# Side-chain changes in a minibinder against tRNA 2-thiouridine synthesizing protein A

The site on tRNA 2-thiouridine synthesizing protein A from Actinomycetota poses a problem of mixed chemistry. Proline, tryptophan, methionine and aliphatic side chains lie beside aspartates, lysines and arginines, so a binder must cover nonpolar surface without stripping water from charges it cannot pair. All structures here, and all judgments of whether a change strengthens, weakens or maintains binding, are computed rather than measured.

Target sequence: MNVELDCRGLLCPLPVIKLAKTLPTVAIGDTVTVLADDPAAATDIPAWCRMRTQDLVSATQNQYVVQRLS

Starting 92-residue minibinder: SLSKAEAVARLRERLSDSIVDRFAERFSADELEGILEAFEDPSMSADELERKLGGNDEAFAVGIALKRYSGLSPEELDAMLARIFREFDDDD

This is the structural model for those sequences.
């Protein structure tokens, strides 16, 4: 299952906050796709994934696919 | 390392009392120290911040915001921090 989280137009740290609140709502193994156009998301989302030991499956321009592992 | 009272005192130099009272209510002394370091060292990487804040999503969000926006006016910082707390308070 994948949930899309639209954070376009939101500035640091809002995309990370919304990701942090959304990821626990999906089952382990499911994904959240974050749409974020703030350049800071390119550093913030990967760092958050490392902090919480979640898998950043894909990181492309303005799109981050995060898989819940725990 | 800093005591909670020491970290709070240093944060009051840059932030409003109402925001700092929210910080003291929500964060441990260790988390406040990490937040203060992010505020005082804009060169700190996101990786250093995630190591210091130990998996606290709210502390991490505050830290990355203060690191990125340390040059904003006190009024702008207060508004941003209030927005961050509202986003977390609407949880569950």

Binder helix 5 lies across the site, flanked by helices 4 and 6. Each variant is made from the best design so far, called the parent, and replaces it only by scoring above it.

## F60Y and R68Y

Together, F60Y and R68Y in helix 5 score far below the parent. Binder Phe60 rests against target Val16, Ala47, Trp48 and Met51; tyrosine keeps the last two and hydrogen-bonds to target Asp44. Binder Tyr68 loses arginine's salt bridge to target Asp38. Either the added hydroxyl or the missing charge could be responsible.

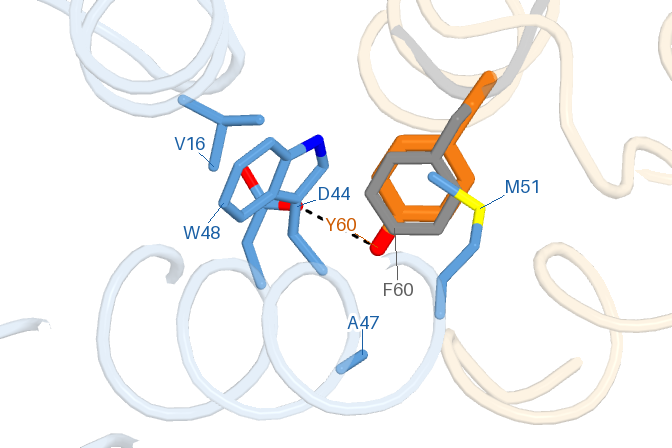
F60Y, with the old side chain gray, the new one orange, and target Val16, Asp44, Ala47, Trp48 and Met51 blue. Each close-up shows one of several predicted models, with close polar atoms joined by dashes; a bond that most other predictions lack is treated as absent in the text.

## E50A, I64T and A65K

The variant carrying E50A, I64T and A65K falls far below the parent and has no reliable placement. In the parent, binder Glu50 in helix 4 touches target Met51, while binder Ile64 and Ala65 cover target Pro13. Polar replacements plausibly suit that nonpolar ring poorly.

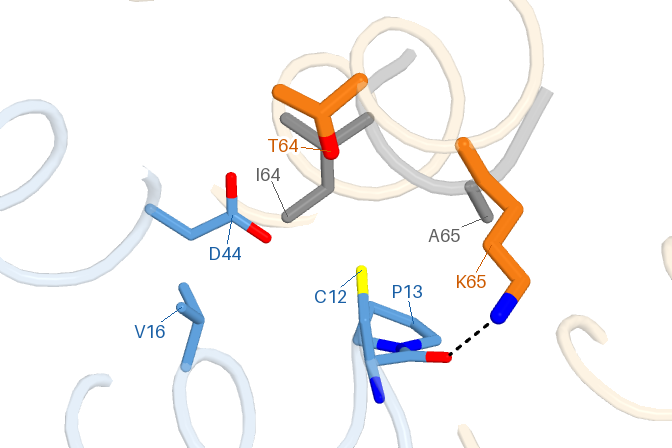
I64T and A65K beside target Cys12, Pro13, Val16 and Asp44.

## R83I and E87M

With R83I and E87M in helix 6, the design scores below the parent. Binder Ile83 only grazes target Leu14, which the longer arginine lies against. Binder Met87 contacts target Lys18 but cannot reproduce glutamate's salt bridge to it.

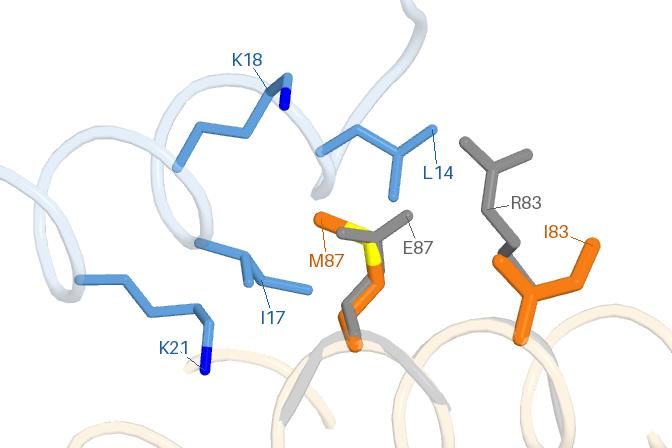
E87M and R83I near target Leu14, Ile17, Lys18 and Lys21.

## E50K, G55A and R68I

Combining E50K, G55A and R68I gives a score far below the parent's, and the binding geometry is uncertain. The changes put a positive charge near target Arg50, restrict a loop glycine that makes a backbone hydrogen bond with target Arg52, and remove the partner of target Asp38. Any could contribute.

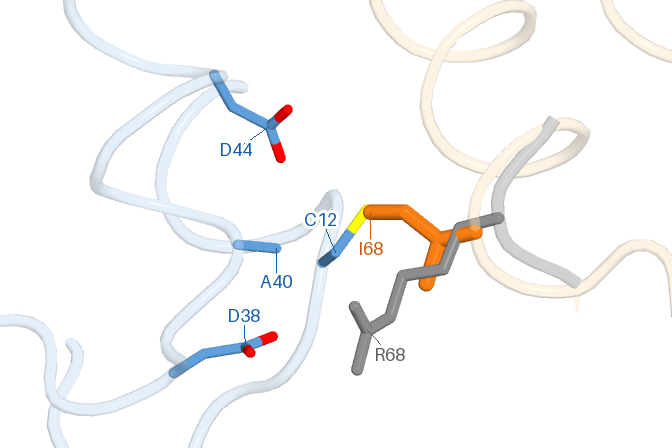
R68I, overlaid on the parent's pose, with target Cys12, Asp38, Ala40 and Asp44.

## E50D, I84R and E87A

E50D, I84R and E87A place the variant far below the parent, without a dependable model of the complex. Binder Ile84 in helix 6 ordinarily meets target Pro13 and Ile17. Arginine may be hard to bury there, although its effect cannot be separated from the two glutamate replacements.

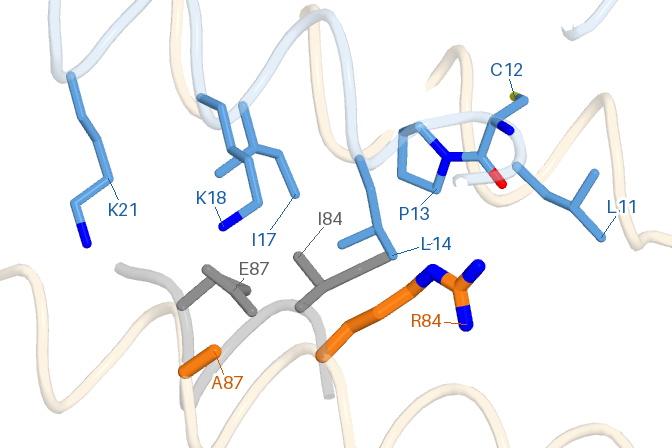
I84R and E87A, superimposed on the parent's pose, with target Pro13, Leu14, Ile17 and Lys18.

## D57F, A65W and Y69M

The helix 5 changes D57F, A65W and Y69M score far below the parent. Binder Phe57 trades polar bonds to target Trp48 and Arg52 for wider nonpolar contact, while binder Phe60 loses target Val16 and Trp48, suggesting crowding. Binder Trp65 hydrogen-bonds to the backbone of target Cys12, as binder Tyr69 does in the parent, but the new methionine finds no lasting partner.

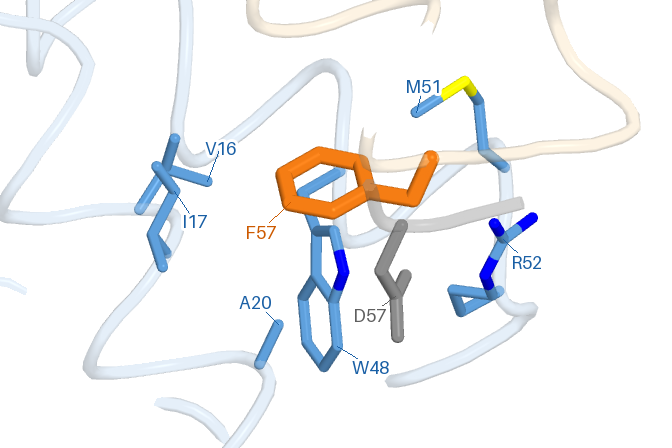
D57F among target Val16, Ile17, Ala20, Trp48, Met51 and Arg52.

## E50K and Y69L

Pairing E50K with Y69L drops the score far below the parent's and leaves the binder's position unresolved. Leucine cannot supply tyrosine's hydrogen bond to the backbone of target Cys12, and the lysine may be repelled by target Arg50.

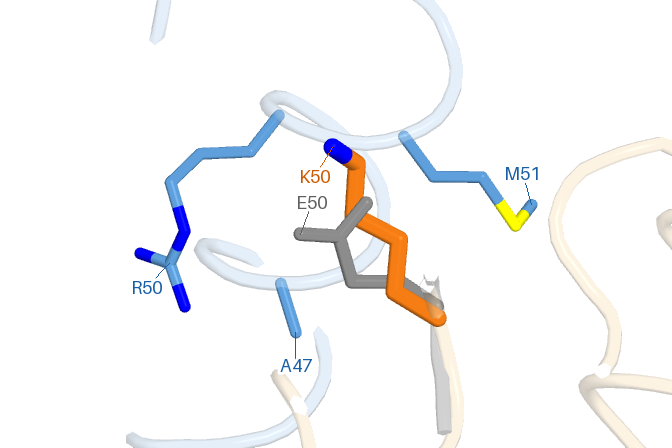
E50K beside target Ala47, Arg50 and Met51.

## A46S, D57S and D90N

The variant carrying A46S, D57S and D90N scores above the parent, and all three changes are carried forward. Binder Ser57 keeps the hydrogen bond to target Trp48 while giving up the salt bridge to target Arg52; a small neutral group may be cheaper to bury here. In the binder's tail, Asn90 gains a backbone hydrogen bond with target Lys21. Binder Ser46 in helix 4, like alanine, only brushes the target, and binder Arg68 switches its salt bridge from target Asp38 to Asp44.

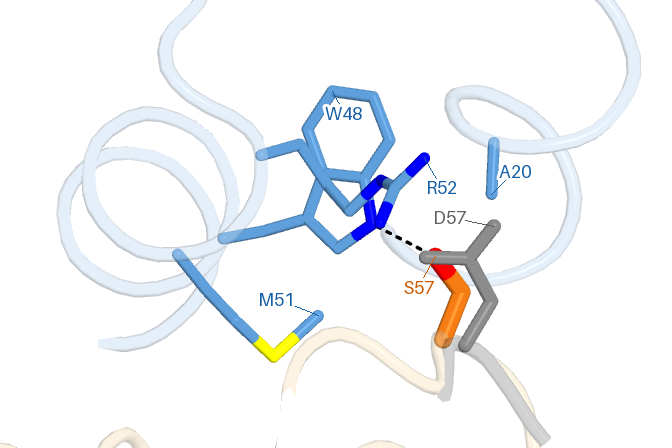
D57S with target Ala20, Trp48, Met51 and Arg52.

## S46N, R68F and Y69F

S46N, R68F and Y69F score far below the new parent, yielding no trustworthy complex. The phenylalanines can form neither the salt bridge to target Asp44 nor the hydrogen bond to target Cys12, which suggests that this edge favors polar groups.

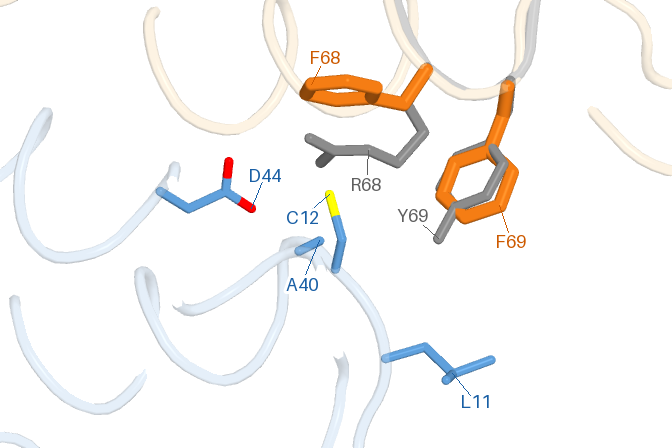
R68F and Y69F, overlaid on the parent's pose, with target Leu11, Cys12, Ala40 and Asp44.

## A61D and N90D

With A61D and N90D, the score lands far below the parent's. Binder Asp61 in helix 5 still meets target Pro13 and Ile17, probably burying a charge where a methyl group fits. Binder Asp90 loses the backbone bond with target Lys21, and binder Ser57 and Phe60 both release target Trp48.

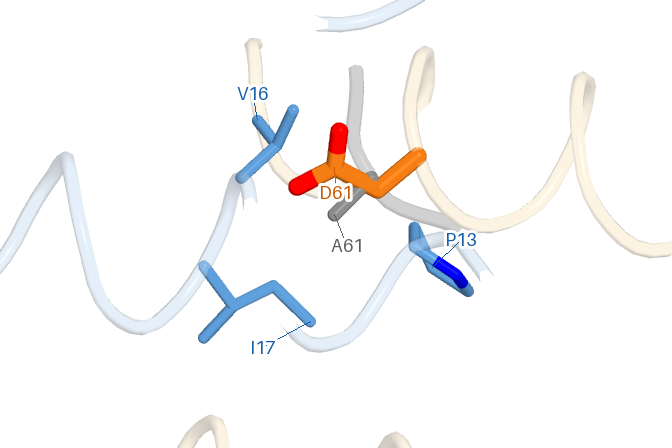
A61D against target Pro13, Val16 and Ile17.

## A65V, E87Q and F88V

The combination of A65V, E87Q and F88V scores far below the parent and cannot be placed with confidence. It adds bulk against target Pro13, neutralizes the partner of target Lys18 and removes a ring from beside target Ile17, so poorer shape matching is one possible cause.

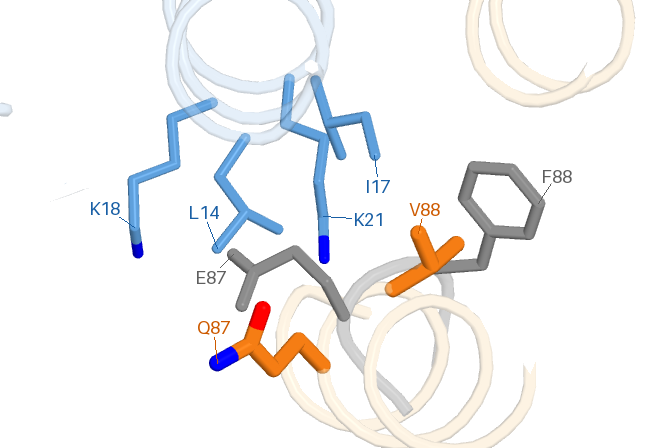
E87Q and F88V near target Leu14, Ile17, Lys18 and Lys21.

## E50A and E87A

Together, E50A and E87A score far above the parent, and both are retained. Binder Ala50 still touches target Met51, and binder Ala87 keeps target Ile17 and the backbone bond with target Lys21. The glutamates' salt bridges to target Arg50 and Lys18 disappear. Meanwhile, binder Ser46 hydrogen-bonds to target Asp44, binder Ile64 regains target Val16, and binder Phe88 adds a backbone bond with target Lys21.

Shorter side chains may let the helices settle more favorably. Each change also occurs in an earlier low-scoring variant, a reminder that a combination's result need not describe its members.

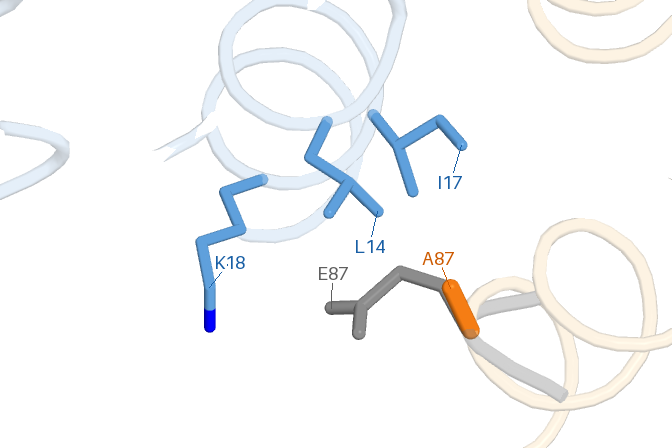
E87A beside target Leu14, Ile17 and Lys18.

## A50L, R68K and I84L

A50L, R68K and I84L take the score far below the parent's, with no well-defined bound arrangement. In the parent these positions meet target Met51, Cys12 with Ala40, and Pro13, respectively. Since charge and nonpolar character are conserved, size or shape probably matters.

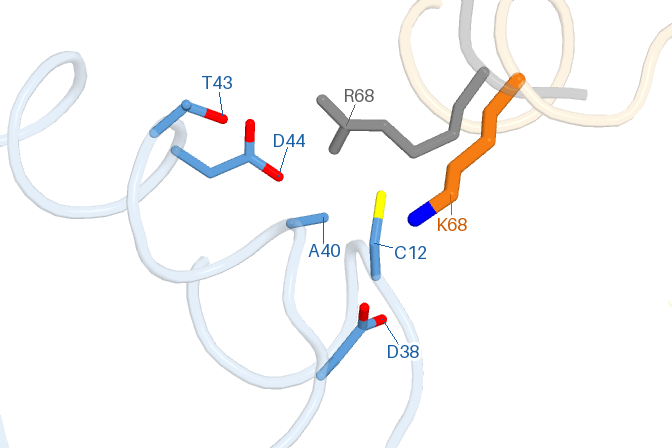
R68K with target Cys12, Asp38, Ala40, Thr43 and Asp44.

## A9R, S73P and E75D

The variant with A9R, S73P and E75D scores about level with the parent and is not adopted. These binder positions, in helix 1, a loop and helix 6, make no persistent target contact before or after.

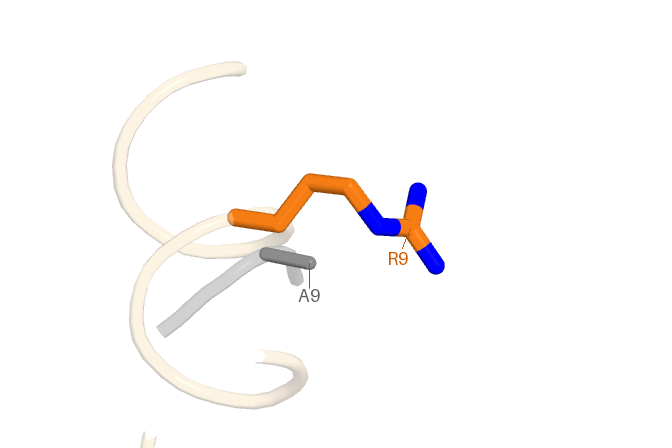
A9R, with no target residue near enough to draw.

## F23M, E31Q and S57D

F23M, E31Q and S57D score below the parent. The first two, in helices 2 and 3, lie outside the interface. Binder Asp57 restores the salt bridge to target Arg52, but binder Ile64 loses target Cys12 and Val16, and binder Arg68 also leaves that cysteine.

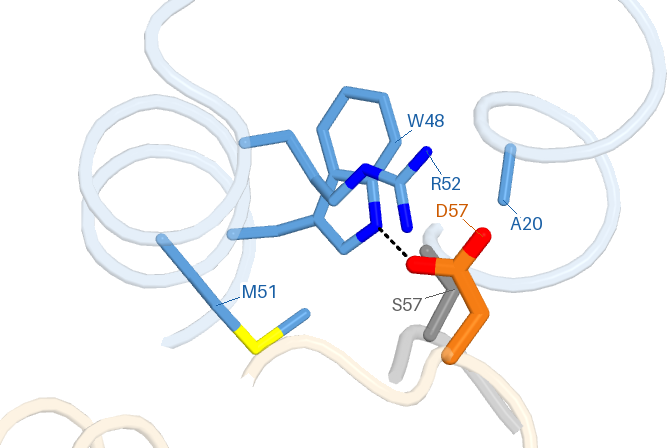
S57D beside target Ala20, Trp48, Met51 and Arg52.

## K52R and S57D

Pairing K52R with S57D gives a score below the parent's. Binder position 52, in helix 4, has no stable target partner either way. Binder Asp57 again pairs with target Arg52, and binder Ile64 loses the same contacts. The repetition implicates aspartate, perhaps through a shift of helix 5, although S57D is never tested alone.

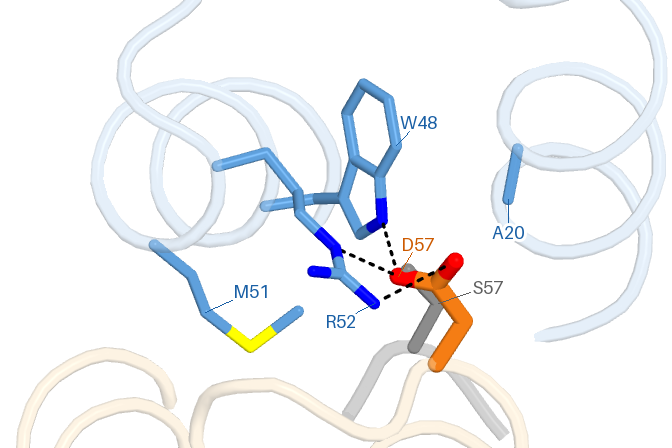
S57D with target Ala20, Trp48, Met51 and Arg52.

## What the target wants from a binder

The best design carries A46S, E50A, D57S, E87A and D90N. It scores far above the start, and its interface is predicted with confidence.

Final sequence: SLSKAEAVARLRERLSDSIVDRFAERFSADELEGILEAFEDPSMSSDELARKLGGNSEAFAVGIALKRYSGLSPEELDAMLARIFRAFDNDD

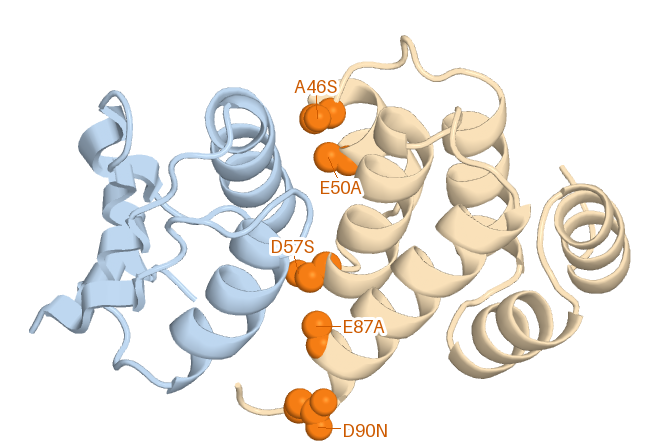
The final complex, with the target pale blue, the binder pale orange and side chains that differ from the start as orange spheres.

The predictions favor a nonpolar core on binder helix 5: Phe60 against target Val16, Ala47, Trp48 and Met51, and Ile64 with the small Ala61 and Ala65 over target Pro13. Binder Ile84 and Phe88 extend this cover across target Pro13 and Ile17, while binder Arg68 and Tyr69 hold the edge at target Cys12. Every variant altering these positions scores far below its parent, though always with several changes at once.

Around that core, the predictions favor compact, neutral binder residues: serines at 46 and 57 to hydrogen-bond with target Asp44 and Trp48, alanines at 50 and 87, and asparagine at 90 near target Lys21. They disfavor charge or added bulk over target Pro13, loss of the binder's Tyr69 hydroxyl, and peripheral salt bridges that come with poorer central packing.